Student: What chemical problem does this site on the DUF1223 domain-containing protein from Oceanicaulis pose?

Tutor: It mixes nonpolar side chains, including prolines and leucines, with arginines and acidic residues, largely on loops. A binder must cover the greasy parts while accommodating the charges.

Student: I have a helical minibinder of 71 residues as the starting template.

Target sequence: MLTWLSVLAVLFQAHAAPSHETQAMPERAVPAPSDSVRVVELFTSQGCPLCPSANQLLAEFGAEENVIALAWGVNYWDAYGWTDQFAMPEFVDRQKAYVEAGEAMRVYTPHFVLNGAPEQLRFDPDRISAAFNASPPIRAARIEETGTGALTLALTGERATPAEIWIVQYEPGVQTRQIESGRNAGLRMTHFNMVRAVEKLADWNGGEASYVLPDTADGLDAVVLVQDGQGGRLLSAAKLP

Starting binder: MKKFKFTEKELIKILYLLYYLMDDFEDRIKEVKKAGSKNSKEIKKILKKQIFIAESISEIVERELIEARRQ

Folding the sequences together gives this model.
Amino acid sequence: MLTWLSVLAVLFQAHAAPSHETQAMPERAVPAPSDSVRVVELFTSQGCPLCPSANQLLAEFGAEENVIALAWGVNYWDAYGWTDQFAMPEFVDRQKAYVEAGEAMRVYTPHFVLNGAPEQLRFDPDRISAAFNASPPIRAARIEETGTGALTLALTGERATPAEIWIVQYEPGVQTRQIESGRNAGLRMTHFNMVRAVEKLADWNGGEASYVLPDTADGLDAVVLVQDGQGGRLLSAAKLP
Amino acid sequence: MKKFKFTEKELIKILYLLYYLMDDFEDRIKEVKKAGSKNSKEIKKILKKQIFIAESISEIVERELIEARRQ
């Protein structure tokens, strides 16, 4: 029933588009590069032997137009002798939400999630690339700028269940680290768009709503993710300006 | 050691399959425990031996993968 309602909500939003399509981007809206986006998340570890290759693949996806690519460091490989420099416990919490929603038995790395979809994609680079190429884009989240310069997230539409609004801040681009111990000892490991902070901003219960977006920390970029419940599909996403 | 060289891509696929197999065997052990079948002790022993073999092979593949990446 929820899946059918989500499909109807998407169709309803498309049919309920304003009769003035030339006014889809009002003066105070912050233009997205496109009306649609793909989001790829990777759960990765400096201690995971498959993860150097996965990090490179994420960077390739992130180079494509209208793609938001995010890498989340996980700490459960640290027991093998190298403490991951990007890992935080709350990133594993996010991974566990996806694992539970997808009815998987355990966390694993590398773990790709496409648009918050529950498919389990064990790392096979050819299968991951095929799934990425086949993934349908989602709606870009609408970000508006107030007269004072503050940014807001504008949401519309009916919902049967709450959505979660997440703010993710990440180091943009490539970061390279020398790995001195553990199962990847001796590698100079490349990282792309490593997440540094995540915050649940609010729950959204449907209807017209506006949420003030926080300032982005110096040196970081930020994205907003609107997610259908805990570990659910992404409804919309946008990079903050 | 130099009879056949696997590429980096091939080593990644081999390692992915080994990790997948080890996880699958561990899940089967959990299922056997829950079912409590008469042959559960023997089945668990076989699965544990297969996990040990897969782990041993994965360690070799991991070392080869590191070497491939250094080139």
């Amino acid at each position: 029933m929820l899946t059918w309602l989500s499909v109807l909500a998407v169709l309803f939003q498309a049919h309920a588009a304003p009769s003035h399509e030339t006014q889809a981007m009002p003066e105070r809206a912050v233009p997205a590069p496109s009306d649609s986006v793909r989001v790829v998340e990777l759960f990765t570890s400096q201690g995971c032997p498959l993860c150097p290759s996965a990090n490179q693949l994420l960077a390739e996806f992130g180079a494509e137009e209208n793609v938001i690519a995010l890498a989340w460091g996980v700490n459960y490989w640290d027991a093998y002798g190298w403490t991951d420099q990007f890992a935080m416990p709350e990133f594993v919490d996010r991974q566990k939400a996806y694992v539970e929603a997808g009815e998987a038995m355990r966390v694993y790395t590398p773990h790709f999630v496409l648009n918050g979809a529950p498919e389990q994609l064990r790392f096979d680079p050819d299968r991951i690339s095929a799934a990425f190429n086949a993934s349908p884009p989602i709606r870009a989240a609408r970000i508006e700028e107030t007269g004072t310069g503050a940014l807001t997230l504008a949401l519309t539409g009916e919902r049967a269940t709450p959505a979660e609004i997440w703010i993710v801040q990440y180091e943009p681009g490539v970061q390279t680290r020398q790995i001195e111990s553990g199962r990847n000892a001796g590698l100079r490991m490349t990282h792309f768009n490593m997440v540094r902070a995540v915050e649940k901003l609010a729950d959204w219960n449907g209807g017209e709503a506006s949420y003030v977006l926080p300032d982005t920390a110096d040196g970081l970029d930020a994205v907003v993710l609107v997610q259908d419940g805990q570990g659910g599909r992404l409804l919309s996403a946008a990079k903050l300006p | 050691m130099k009879k056949f060289k696997f590429t980096e891509k091939e080593l990644i696929k081999i390692l992915y399959l080994l990790y997948y197999l080890m996880d699958d065997f561990e899940d089967r052990i959990k299922e056997v425990k829950k079912a409590g079948s008469k042959n559960s002790k023997e089945i668990k022993k076989i699965l544990k031996k297969q996990i040990f073999i897969a782990e041993s092979i994965s360690e070799i593949v991991e070392r080869e993968l590191i070497e491939a990446r250094r080139q």

Tutor: All structures and binding effects here are computed estimates that experiments would have to confirm.

Student: In the binder, can histidine in place of Tyr16, alanine in place of Asp27, glycine in place of Glu59 and leucine in place of Arg69 be regarded as beneficial?

Tutor: No, they are predicted to be detrimental. In the template, Arg69 hydrogen-bonds to target Ser53 and the Pro49 backbone, Asp27 pairs with target Arg106, and Tyr16 lies against target Phe123. The candidate cannot be placed reliably, so its contacts are unknown.

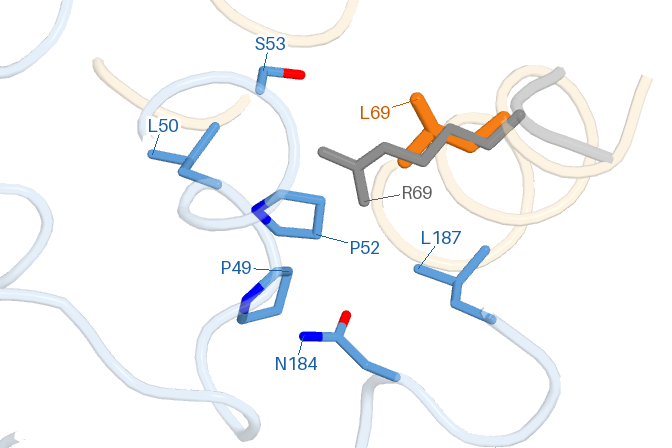
Leucine in place of Arg69 near target Pro49, Pro52 and Ser53, with the old side chain gray, the new one orange and target residues blue. The close-ups each come from a single predicted structure, whose polar contacts are dashed; the text follows the consensus of the predictions, so the two can differ.

Student: Do arginine in place of Lys30, lysine in place of Glu55, glutamate in place of Arg69 and aspartate in place of Arg70 give better affinity?

Tutor: No, much poorer predicted affinity, again without a trustworthy pose. Glu55 forms a salt bridge with target Arg183, so lysine there may turn attraction into repulsion, though any of the substitutions could contribute.

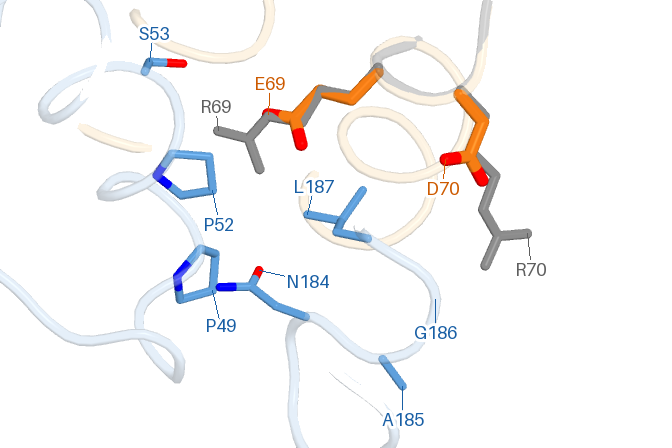
Glutamate in place of Arg69 and aspartate in place of Arg70, overlaid on the template's pose near target Pro49, Ser53 and Ala185.

Student: Would isoleucine in place of Met22 and aspartate in place of Arg63 compromise the binder's hold?

Tutor: Unlikely; the modelled hold tightens. Neither original residue has a lasting target contact, nor does Ile22, but Asp63 gains a salt bridge with target Arg183. That charge match plausibly helps, although it is not tested alone. This candidate becomes the template.

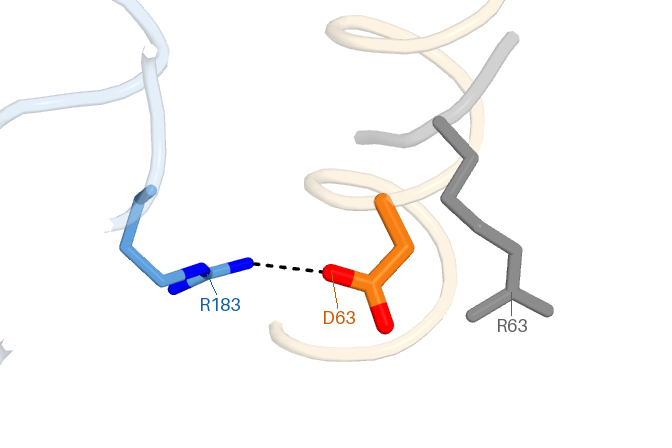
Aspartate in place of Arg63, beside target Arg183.

Student: Is the version with arginine in place of Glu26 and lysine in place of Arg70 a better binder?

Tutor: No, it is predicted to be far poorer. Glu26 pairs with target Arg106, whereas Arg26 presses a positive charge against it. Lys70 also loses the hydrogen bond that Arg70 makes to the backbone of target Ala185. Both changes could hurt.

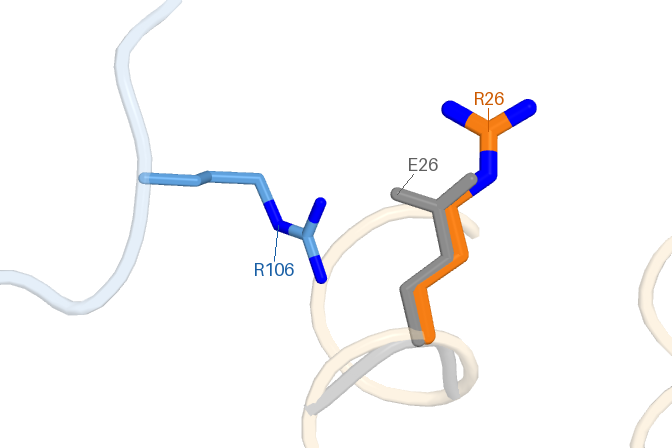
Arginine in place of Glu26 near target Arg106, with the old binder overlaid on the new pose.

Student: Any binding benefit from arginine in place of Tyr20?

Tutor: Yes, a large predicted benefit. Tyr20 has no persistent contact, and Arg20 sits near the like charge of target Arg127, which hardly explains a gain. However, the binder shifts, bringing Tyr16 against target Pro125, Tyr19 against target Phe123 and Ile22 against target Arg122. The benefit may come from that repositioning. This is the new template.

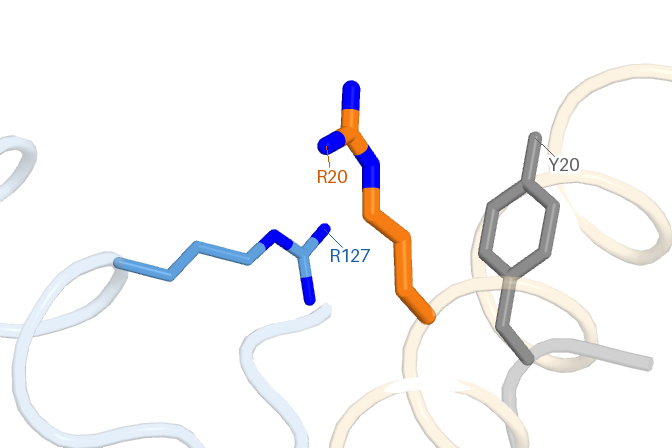
Arginine in place of Tyr20, beside target Arg127.

Student: Tell me whether affinity rises or falls with phenylalanine in place of Leu15, glutamate in place of Tyr16, serine in place of Glu55 and histidine in place of Glu62.

Tutor: Predicted affinity falls sharply, and no dependable pose emerges. The substitutions remove the glutamates that pair with target Arg106 and Arg183, and alter the residues covering target Leu50 and Phe123. Their effects cannot be separated.

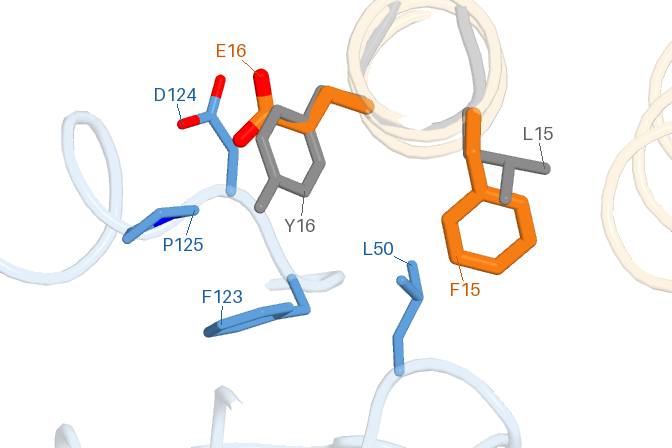
Glutamate in place of Tyr16 and phenylalanine in place of Leu15, overlaid on the template's pose near target Leu50, Phe123 and Asp124.

Student: Can alanine in place of Lys9 and serine in place of Leu15 be considered beneficial?

Tutor: No, they are strongly detrimental in the prediction. Position 9 makes no sustained contact either way. Ser15 still meets target Leu50, but the binder moves, and Ile12 and Tyr19 leave that leucine. A small polar side chain is probably a poor partner for it.

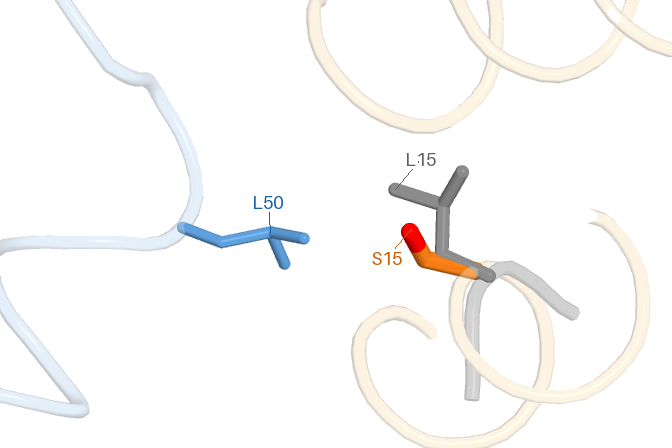
Serine in place of Leu15, beside target Leu50.

Student: Do serine in place of Lys2, alanine in place of Leu15, serine in place of Tyr16 and proline in place of Ile66 improve affinity?

Tutor: No, computed affinity is poorer. Ala15 offers target Leu50 less surface, and Pro66, which may distort its helix, loses Ile66's contact with target Pro49. Ser16 gains a hydrogen bond to the target Phe123 backbone, but the binder shifts and Asp23 loses its bond to the target Arg122 backbone.

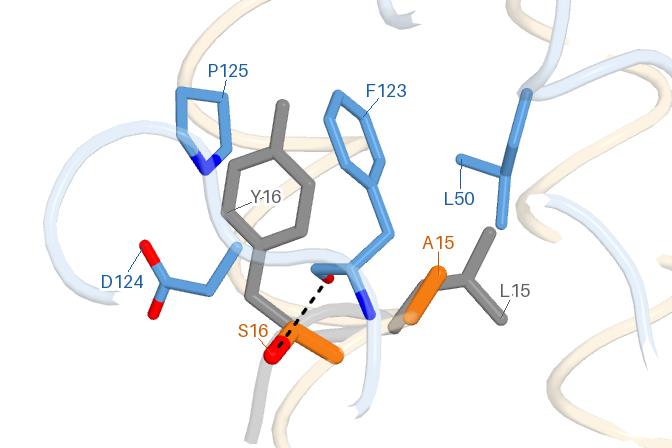
Serine in place of Tyr16 and alanine in place of Leu15, near target Leu50, Phe123 and Asp124.

Student: Would valine in place of Ile66 weaken the hold?

Tutor: Unlikely; the predicted hold stays about the same. Valine is one carbon smaller yet still rests against target Pro49 and Arg183, so that carbon seems dispensable. The template keeps isoleucine.

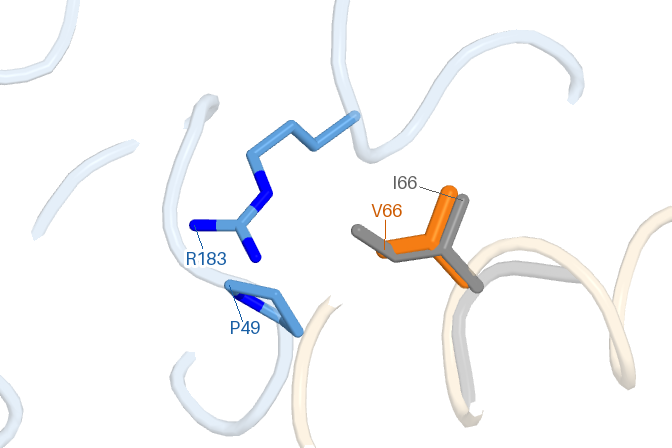
Valine in place of Ile66, beside target Pro49 and Arg183.

Student: Is the candidate with glycine in place of Tyr16 and asparagine in place of Glu59 the better binder?

Tutor: No, it is modelled as much poorer. Tyr16 spans target Phe123, Asp124 and Pro125, while glycine only grazes Phe123. Asn59 merely brushes target Arg183. The binder shifts, and Ile22 and Asp23 lose contacts with target Arg122, but neither substitution can be blamed alone.

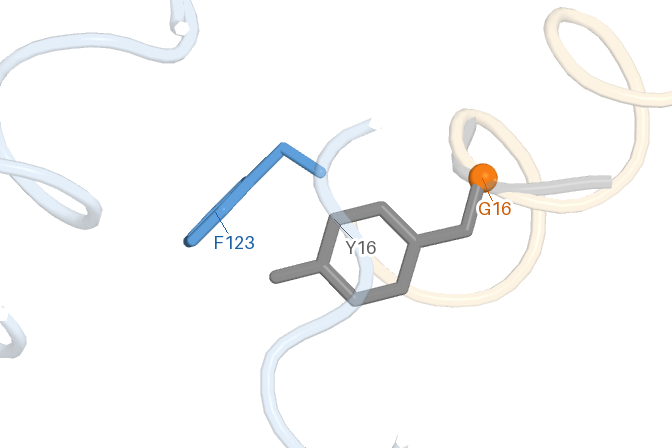
Glycine in place of Tyr16 near target Phe123, with the old binder overlaid on the new pose.

Student: Any benefit from methionine in place of Leu65?

Tutor: No predicted benefit, and no harm. Methionine sits more fully against target Pro49 and Leu50, which leucine only skims, but the added contact brings no evident gain. The template is unchanged.

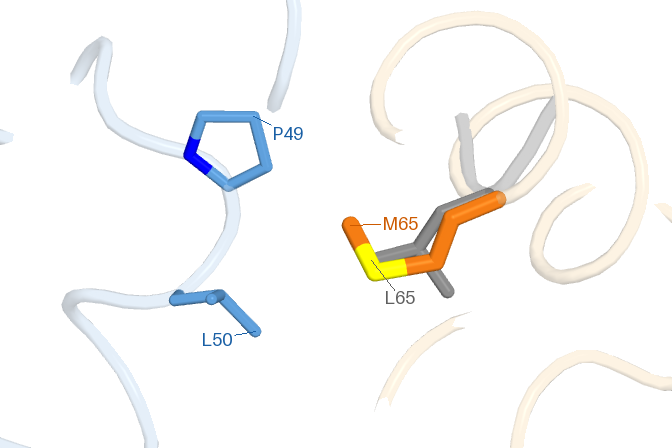
Methionine in place of Leu65, beside target Pro49 and Leu50.

Student: Tell me whether the binder gains or loses affinity with glycine in place of Tyr16, asparagine in place of Tyr19, valine in place of Ile66 and methionine in place of Arg69.

Tutor: It gains predicted affinity and becomes the template. Asn19 gives up tyrosine's contact with target Leu50 but hydrogen-bonds to the target Phe123 backbone. Met69 trades a hydrogen bond to the target Pro49 backbone for nonpolar contact with target Pro52 and Leu187, and Val66 reaches Leu187 too. Arg20 now pairs with target Asp124, and Glu26 with target Arg106.

Gly16 still makes little contact. It appears in both a losing and a winning candidate, so its effect may depend on the accompanying substitutions. None earns the credit alone.

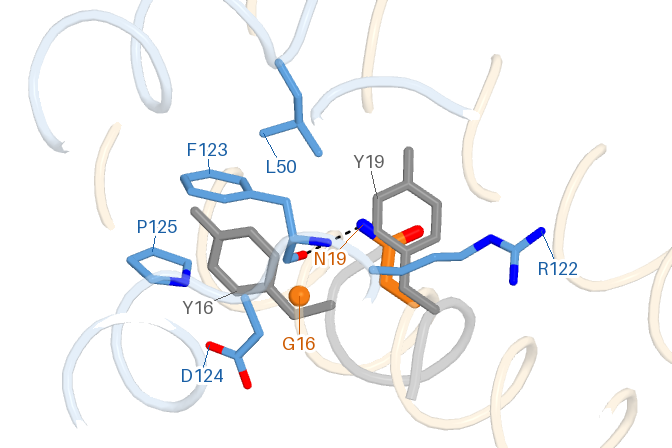
Asparagine in place of Tyr19 and glycine in place of Tyr16, near target Leu50, Arg122 and Phe123.

Student: Can leucine in place of Asn19 and serine in place of Asp23 be regarded as beneficial?

Tutor: No, the prediction finds them detrimental. Leucine's side chain cannot hydrogen-bond to the target Phe123 backbone. Asp23 hydrogen-bonds to target Gln120 and the Arg122 backbone and pairs with Arg122 and Arg127, whereas serine scarcely reaches Arg122. Both polar losses probably matter.

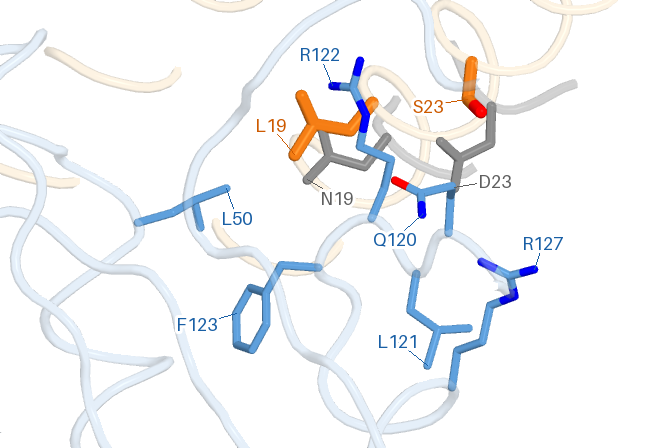
Leucine in place of Asn19 and serine in place of Asp23, near target Gln120, Arg122, Phe123 and Arg127.

Student: Do proline in place of Glu55 and threonine in place of Asp63 give better affinity?

Tutor: No, far poorer computed affinity. Pro55 loses the salt bridge to target Arg106 and may disrupt its helix, while Glu26 loses its pairing with that arginine too. Thr63 offers target Arg183 a hydrogen bond but no opposite charge.

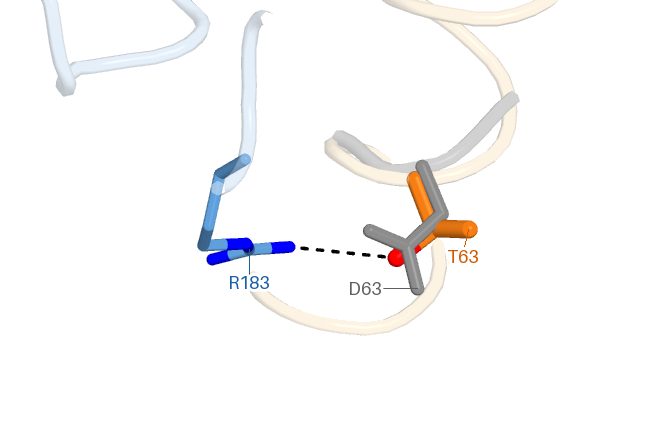
Threonine in place of Asp63, beside target Arg183.

Student: Would alanine in place of Asp23 and glutamine in place of Lys30 compromise the hold?

Tutor: Yes, the predicted hold weakens. Alanine still touches target Arg122 but makes none of aspartate's polar links, and Arg20 loses its salt bridge to target Asp124. Gln30 gains a hydrogen bond to the target Glu103 backbone, apparently too little to compensate.

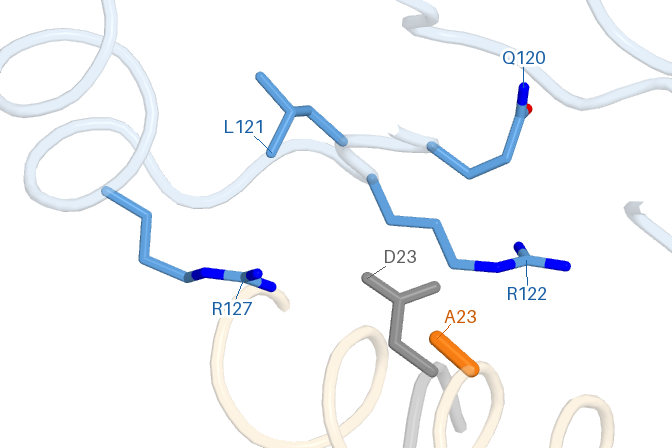
Alanine in place of Asp23, near target Gln120, Arg122 and Arg127.

Student: Is the version with serine in place of Ile12, asparagine in place of Asp23, phenylalanine in place of Met69 and leucine in place of Arg70 a better binder?

Tutor: No, it is predicted to be far poorer, and it sits differently. Asn23 keeps the hydrogen bond to the target Arg122 backbone but loses the salt bridges. Ser12 has only glancing contact where Ile12 covers target Leu50 and Pro125, and Phe69 and Leu70 make no lasting contact. The loss may be cumulative.

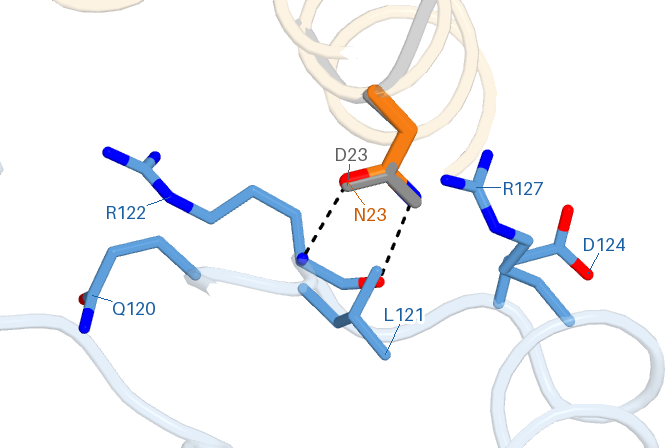
Asparagine in place of Asp23 near target Gln120, Arg122 and Arg127, with the old binder overlaid on the new pose.

Student: Which design is best overall?

Tutor: The template carrying Gly16, Asn19, Arg20, Ile22, Asp63, Val66 and Met69. It is predicted to bind far better than the start, and its modelled interface is confident.

Final binder: MKKFKFTEKELIKILGLLNRLIDDFEDRIKEVKKAGSKNSKEIKKILKKQIFIAESISEIVEDELVEAMRQ

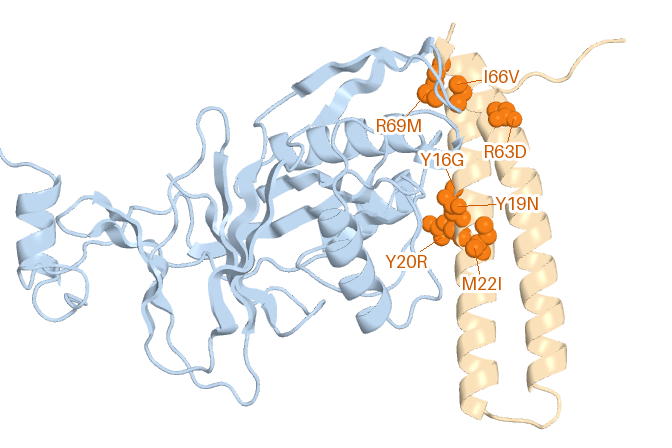
The final complex, with the target pale blue, the binder pale orange and side chains that differ from the start as orange spheres.

Student: What does this target want from a binder?

Tutor: The predictions favor nonpolar cover flanked by acids. Binder Ile12, Leu15 and Leu65 surround target Leu50, while Val66 and Met69 cover target Pro49, Pro52 and Leu187. Among the acids, binder Asp23 and Glu26 engage target Gln120 and Arg122, Glu26 and Glu55 pair with target Arg106, and Glu62 and Asp63 pair with target Arg183.

Binder Asn19 supplies a hydrogen bond to the target Phe123 backbone. Arg20, which ends up paired with target Asp124, is the only substitution with a predicted gain on its own. Positions 65 and 66 tolerate modest nonpolar swaps.

The predictions disfavor neutralizing or reversing those acids, shrinking binder residues 12 or 15, and putting proline in the second helix. Those warnings come from combined substitutions, so each position's share remains an inference.